The target is a hemerythrin-like domain-containing protein from the Bacteroidota/Chlorobiota group: MNNKIKMEEKKVLIRWNSTYELGIKEVDEQHMKLVDIINDFYNAFATAQAHEKIGGIIGELVNYTVFHFTAEEEIFSNSNYPDTDEHKKTHKQFVDELKRYHQEVKDGNMTTTYDLMTFLRDWLLKHIMGTDRTYLPYVNA

The starting binder is a nanobody: QVQLVESGGGLVQVGGSLRLSCVVSGSKQSNYGMGWYRQAPGKRREMVADIDAFGIIDYAGSVKGRFTISRDNAKKTSYLQMNNVKPEDTGVYYCRLQLKRDYWGQGTQVTVSS

Co-folded model of the target and the binder:
Amino acid sequence: MNNKIKMEEKKVLIRWNSTYELGIKEVDEQHMKLVDIINDFYNAFATAQAHEKIGGIIGELVNYTVFHFTAEEEIFSNSNYPDTDEHKKTHKQFVDELKRYHQEVKDGNMTTTYDLMTFLRDWLLKHIMGTDRTYLPYVNA
Amino acid sequence: QVQLVESGGGLVQVGGSLRLSCVVSGSKQSNYGMGWYRQAPGKRREMVADIDAFGIIDYAGSVKGRFTISRDNAKKTSYLQMNNVKPEDTGVYYCRLQLKRDYWGQGTQVTVSS
Repeated sequence: MNNKIKMEEKKVLIRWNSTYELGIKEVDEQHMKLVDIINDFYNAFATAQAHEKIGGIIGELVNYTVFHFTAEEEIFSNSNYPDTDEHKKTHKQFVDELKRYHQEVKDGNMTTTYDLMTFLRDWLLKHIMGTDRTYLPYVNA
Repeated sequence: QVQLVESGGGLVQVGGSLRLSCVVSGSKQSNYGMGWYRQAPGKRREMVADIDAFGIIDYAGSVKGRFTISRDNAKKTSYLQMNNVKPEDTGVYYCRLQLKRDYWGQGTQVTVSS
């Protein structure tokens, strides 16, 4: 059996794909960073790391998510994007769910950790591939 | 550009108290994940206290019950209240901000004397 666990365990929850790119350099870099943090969370859980480490990674995800949504909403504010309010609402909904999951994991409820991973992957990919693309005509034009 | 400026360090007697401040400038975001780290000579920088963007707080075991982190989002300032200080609390204290990347202040020296 190969004892290079890290090389053999390079499974990821979300594998970055160039089709995820929106064409806005800073936004694409931020999406890649979110994916990286989510994958770190997945690997910590998949390798049975301590609750404190998992909680720390979720804290980093929280901080970066707030930063990213603030930056993205600034883009909306500087454009004529007509669905700005609806898009901000989806960001708020995600933040509200992430707060709930984060608190449950910090309280020691590890049975919700799998639900959190599913929520993160499904939401992020749908948002990148769908909702985020609706503002492109108003920014890149 | 984002800048972090620590203040409030200095000399404090064992058992005494000290309050550190970290002011963030150059960012529009008012909701920060902020932390305090410390480094003694020849040692690695270690986490002391952290408060994330949702307000969830974590402490190193060595400072629980003695130190309190807080944040004033309107002033973009984090505070570290250090009570009942011990000689092992001596070191350079850095604030950390997580935004696009990790930002660090220049540090403020805390020296605990007997």

The site is a helical surface between target Glu52 and Lys106, combining hydrophobic side chains (Val62, Val66, Phe67) with polar and charged ones (Glu60, Asn63, Lys99, His102, Lys106). All three of the binder's CDR loops reach it. Nothing was assayed; structures and effects on binding are all model predictions.

Residues are numbered sequentially along each chain, without an antibody scheme, and belong to the binder unless marked as the target's. Each design is made from the running best, initially the starting nanobody, and compared with it.

Does G33Y/F54M/I56F leave the binder binding better or worse?

Prediction: Far worse, with no reliable pose. Gly33 in CDR1 grazed target Asn63. In CDR2, Phe54 lay against target Val62, Val95, Leu98 and Lys99, and Ile56 against target His102 and Lys106. The two new rings may crowd the interface, but no mutation can be blamed individually.

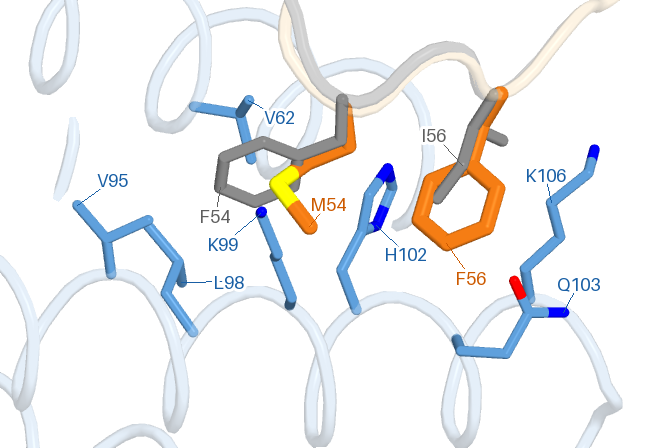
F54M/I56F on the earlier pose near target Val62, Lys99 and His102, with old side chains gray, new ones orange and target residues blue. Here and below, any dashes link polar atoms that lie close in one sampled model; only those that persist from model to model count as bonds in the text.

What happens to affinity when D58R is introduced?

Prediction: Affinity rises. Asp58 in CDR2 only brushed target Lys106, whereas arginine hydrogen-bonds to the backbone of target Glu52 and rests against target Gly56. Its length and hydrogen-bond donors probably suit that exposed backbone. Elsewhere, Arg96 gains a salt bridge to target Glu60, while Lys28 loses one to target Glu74. This becomes the running best.

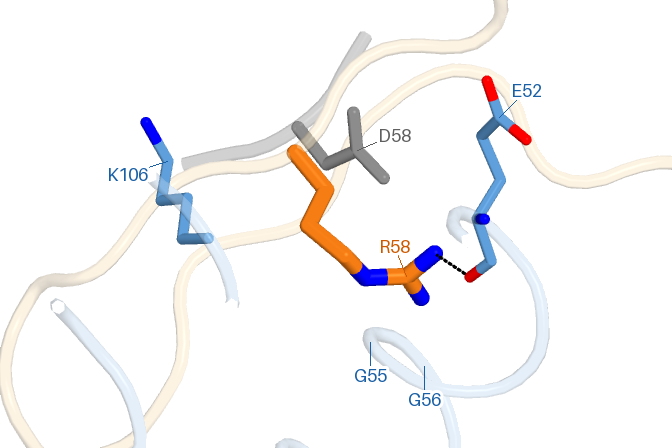
D58R near target Glu52, Gly56 and Lys106.

Does Q29V/I57F/R96Y help or harm binding?

Prediction: It harms binding greatly, and no dependable pose emerges. Gln29 lightly touched target Val66, Phe67 and Thr70, and Ile57 skimmed target Lys106. Tyrosine cannot keep the salt bridge from Arg96 in CDR3 to target Glu60, though that loss need not be the cause.

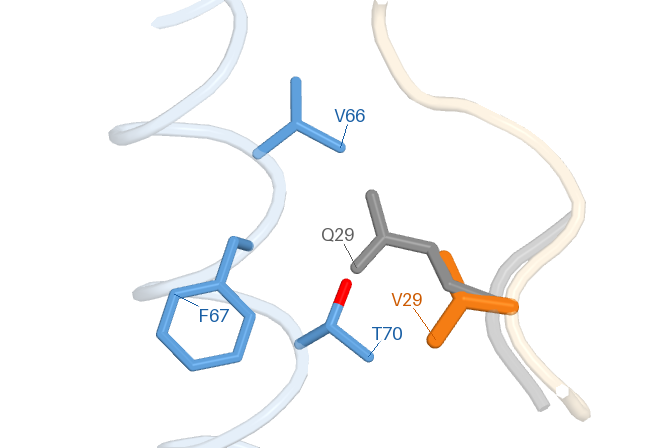
Q29V on the earlier pose near target Val66, Phe67 and Thr70.

Is binding better or worse with I57L/K100R?

Prediction: Neither; it looks about equal. Leu57 makes a backbone hydrogen bond to target Lys106, which Ile57 only skimmed, and Arg100 lies against target Phe67 as lysine did. Both swaps preserve side-chain character, which may explain the tie. Neither is kept.

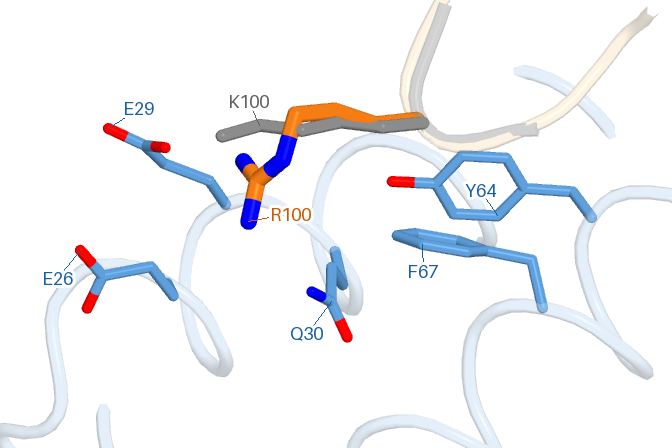
K100R near target Tyr64 and Phe67.

How does affinity respond to G33S/A53V/I56V?

Prediction: It falls steeply, leaving the pose uncertain. Ala53 in CDR2 sat against target Val66, its backbone bonded to target Asn63, so a branched replacement may not fit. Gly33 also gains a side chain beside that asparagine, and Ile56 is shortened beside target His102 and Lys106.

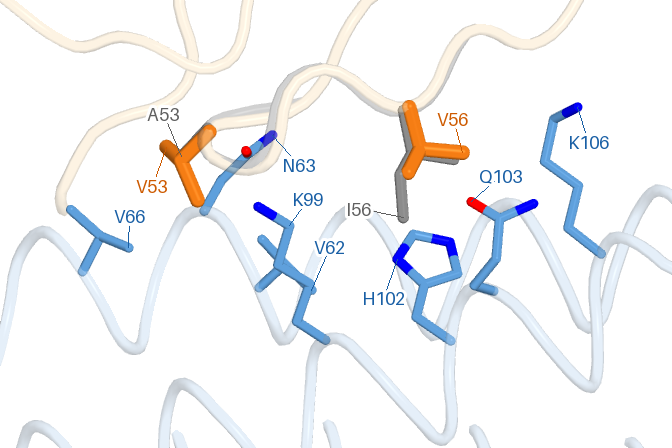
A53V/I56V on the earlier pose near target Asn63, Val66 and His102.

Is D52T/F54V a help or a harm to binding?

Prediction: A help. Asp52 touched target Val62 and hydrogen-bonded to target His102; threonine only grazes them. Val54 gives up phenylalanine's contacts with target Val95 and Leu98, keeps target Val62 and Lys99, and adds a backbone hydrogen bond to that lysine.

The smaller residue at 54 may let CDR2 settle differently, though the two mutations share the credit. Ile56 leaves target Lys106 and now lies against target Lys99, His102 and Gln103. In CDR1, Gln29 meets target Thr70, while Asn31 hydrogen-bonds to it and touches target Val66. Both mutations are carried forward.

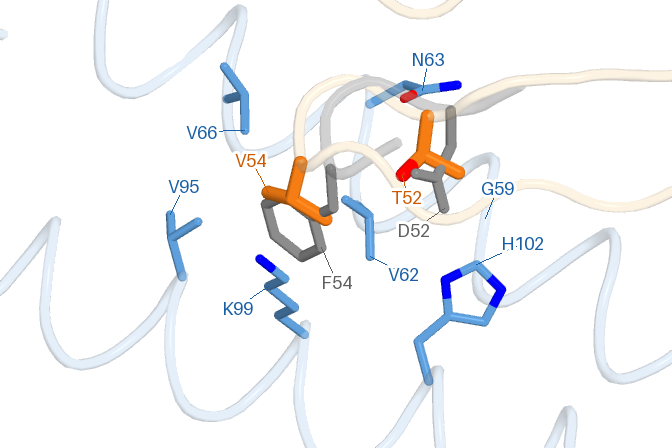
D52T/F54V near target Val62, Lys99 and His102.

With G33W/I56T, does the binder hold the target better or worse than the running best?

Prediction: Far worse, with no trustworthy pose. Tryptophan adds great bulk where Gly33 just reached target Asn63. Threonine offers less hydrocarbon than Ile56 to the patch of target Lys99, His102 and Gln103. Either could be responsible.

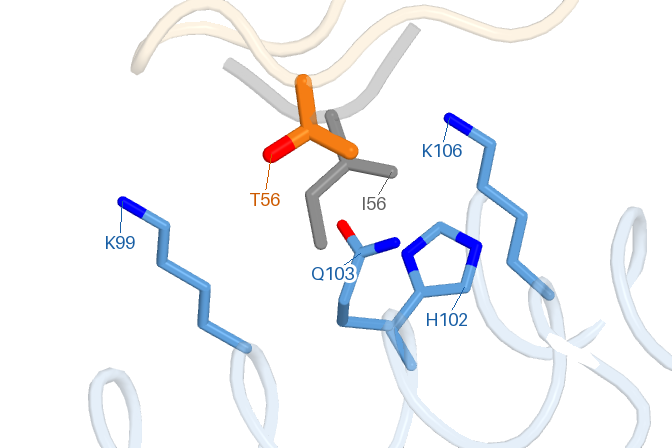
I56T on the earlier pose near target Lys99, His102 and Gln103.

What happens to affinity with G33N/I56L?

Prediction: It drops sharply, and the binder cannot be placed reliably. Leucine keeps isoleucine's size but branches differently against the target's His102 patch. Asparagine is far smaller than tryptophan, yet position 33, beside target Asn63, may need glycine's tiny size or backbone flexibility.

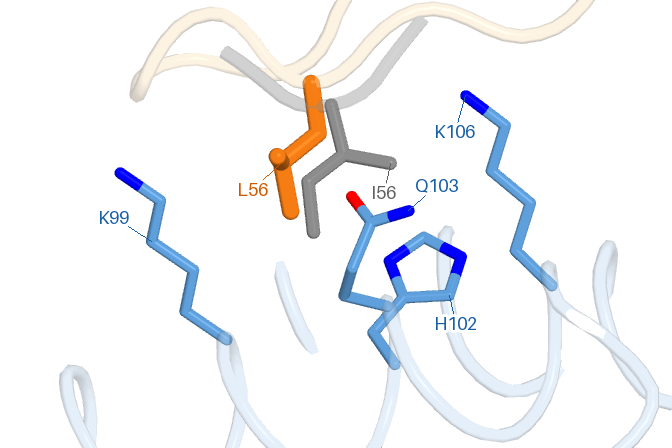
I56L on the earlier pose near target Lys99, His102 and Gln103.

Does N31R/I56V/L99I help binding or harm it?

Prediction: It does great harm. Arg31 still touches target Val66 but lacks asparagine's hydrogen bond to target Thr70. Val56 keeps only target His102 of isoleucine's three partners, and Ile99 meets target Phe67 as leucine did. Gln29 also loses target Thr70. Thinner contact in CDR1 and CDR2 plausibly outweighs the contacts Arg58 picks up with target Glu52 and Gly55.

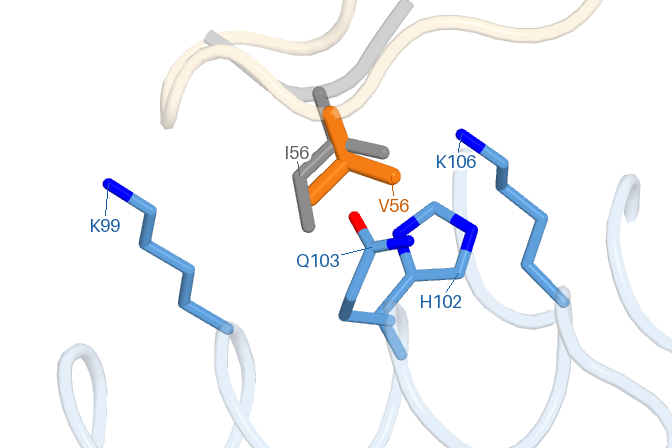
I56V near target Lys99, His102 and Gln103.

Does N31Y/I56Y/K100S leave binding better or worse?

Prediction: Far worse, without a credible pose. Large rings replace Asn31, at target Val66 and Thr70, and Ile56, at the target's His102 patch. Serine removes most of the chain that Lys100 laid against target Phe67. Crowding and lost contact are both possible.

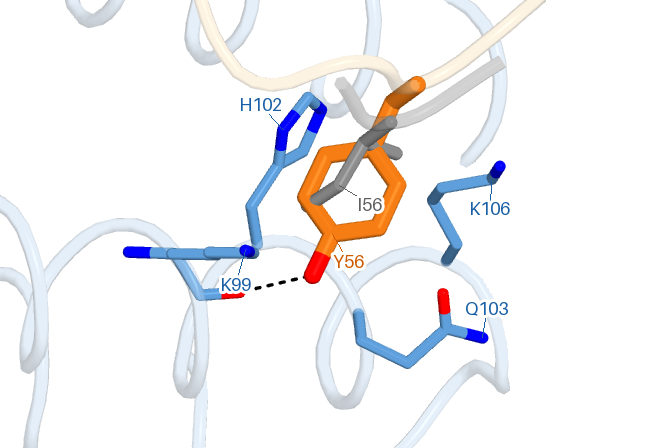
I56Y near target Lys99, His102 and Gln103.

Where does affinity go when N31F/I56L is introduced?

Prediction: Down, by a wide margin. Phe31 cannot make asparagine's hydrogen bond to target Thr70 and scarcely reaches target Val66. Leu56 retains target Lys99 and His102 but loses target Gln103. Shape and polar contacts seem to matter more here than added hydrophobicity.

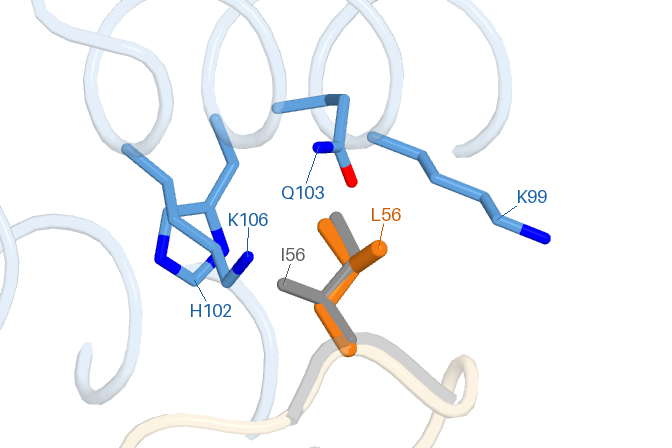
I56L near target Lys99, His102 and Gln103.

Does R96H/L99M/K100N help or harm binding?

Prediction: It helps. All three lie in CDR3. Met99 and Asn100 rest on target Phe67 like their predecessors, while His96 gives up the salt bridge to target Glu60 and has no stable partner. Arg58 bonds to the backbone of target Glu52 again, but Asn31 loses its bond to target Thr70, and Gln98 sits less snugly on target Asn63.

These contacts do not explain the gain, although flexible methionine may suit the aromatic ring. The salt bridge is evidently dispensable here. All three mutations join the running best.

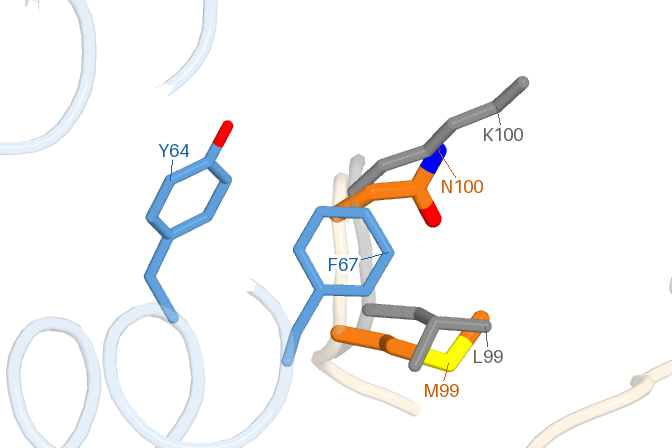
L99M/K100N near target Tyr64 and Phe67.

Is binding better or worse after I57E/Q98H/N100S?

Prediction: Far worse. Glu57 keeps the backbone bond to target Lys106, and Ser100 still meets target Phe67. His98 lies against target Glu60 and Asn63 but lacks glutamine's hydrogen bond to the latter. That bond is the likeliest loss to matter, though Q98H is not tested alone.

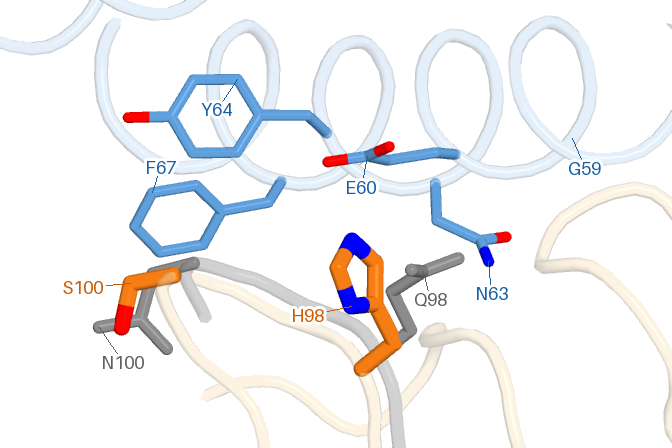
Q98H/N100S near target Glu60, Asn63 and Phe67.

What does N31S/T52M/I56Q do to affinity?

Prediction: Affinity falls heavily, and no pose is convincing. Asn31 by now only brushed target Val66 and Thr70. Methionine may be too long where Thr52 skimmed target Gly59, Val62, Asn63 and His102, and glutamine puts a polar group in place of Ile56's hydrophobic contact.

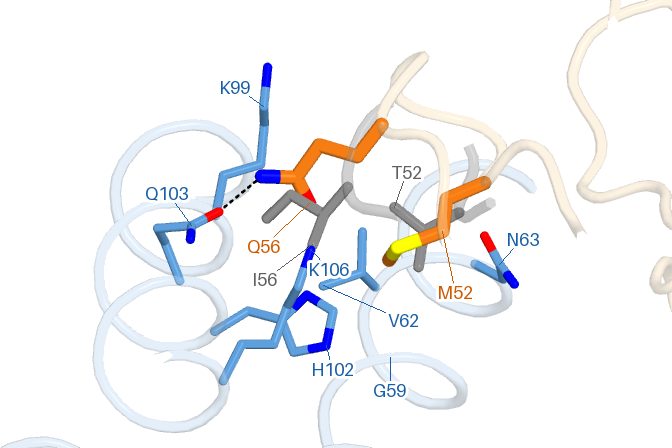
T52M/I56Q near target Val62, Lys99 and His102.

Is binding helped or harmed by G33H/R58K/M99F?

Prediction: Badly harmed, with the pose unresolved. Histidine adds a ring beside target Asn63. Lysine keeps Arg58's charge but may not reach the backbone of target Glu52, and phenylalanine is stiffer than Met99 against target Phe67. The result fits a need for Gly33 without isolating it.

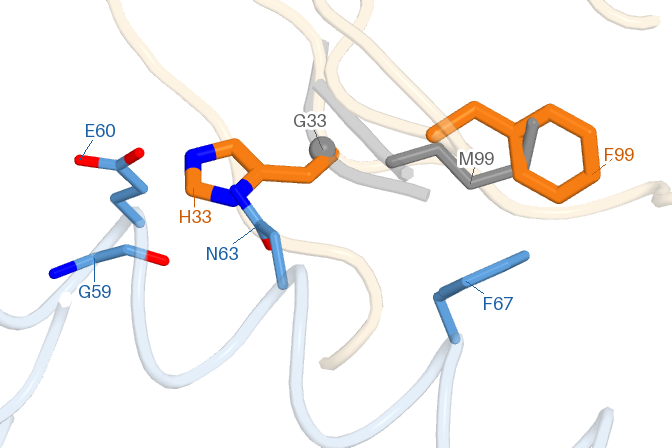
G33H/M99F on the earlier pose near target Asn63 and Phe67.

Does T52W/A53I/I56V leave the binder binding better or worse?

Prediction: Far worse, again without a reliable pose. Thr52 and Ala53 sat by the target helix carrying Val62, Asn63 and Val66. Enlarging both could push CDR2 away and break Ala53's backbone bond, while valine trims Ile56 at the target's His102 patch.

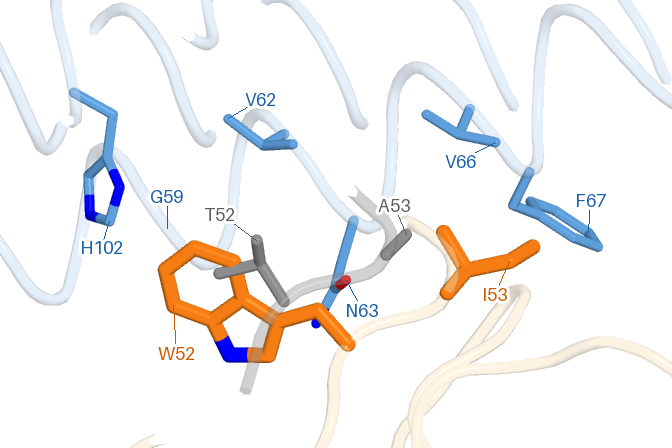
T52W/A53I near target Val62, Asn63 and Val66.

What happens to affinity when R58W is introduced?

Prediction: Affinity falls sharply. Tryptophan touches target Glu52, Gly55 and Lys106 and hydrogen-bonds to target His102, but arginine's bond to the backbone of target Glu52 is gone and the binder shifts. The rigid ring seems to win its contacts at the expense of the overall fit.

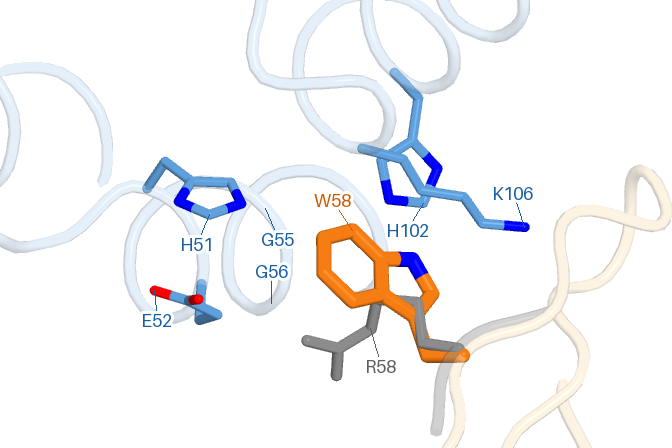
R58W near target Glu52, Gly55, His102 and Lys106.

The overall best carries D52T/F54V/D58R/R96H/L99M/K100N. It has a confidently modelled interface and is predicted to bind far better than the start: QVQLVESGGGLVQVGGSLRLSCVVSGSKQSNYGMGWYRQAPGKRREMVADITAVGIIRYAGSVKGRFTISRDNAKKTSYLQMNNVKPEDTGVYYCHLQMNRDYWGQGTQVTVSS

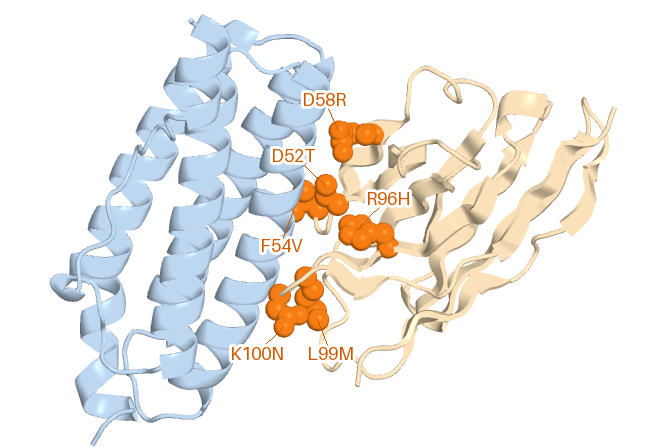
The final complex, with the target pale blue, the binder pale orange and side chains changed from the start as orange spheres.

The predictions favor a compact CDR2 that hydrogen-bonds through its backbone: Ala53 to target Asn63, Val54 to target Lys99 and Ile57 to target Lys106. They favor modest side chains at 52 to 54, and isoleucine at 56 against target Lys99, His102 and Gln103. Position 58 has the clearest evidence, since single mutations place arginine, a long donor reaching the backbone of target Glu52, above both aspartate and tryptophan.

In CDR3, they favor glutamine at 98 to bond with target Asn63, and methionine at 99 with asparagine at 100 against target Phe67, though arginine serves about as well as lysine at 100. In CDR1, Gln29 covers target Phe67 and Thr70. They argue against bulk at 31, 52 and 53, and against replacing Gly33 or Ile56, although these positions were only ever changed alongside others. Throughout, fit appears to count for more than extra aromatic surface or any one salt bridge.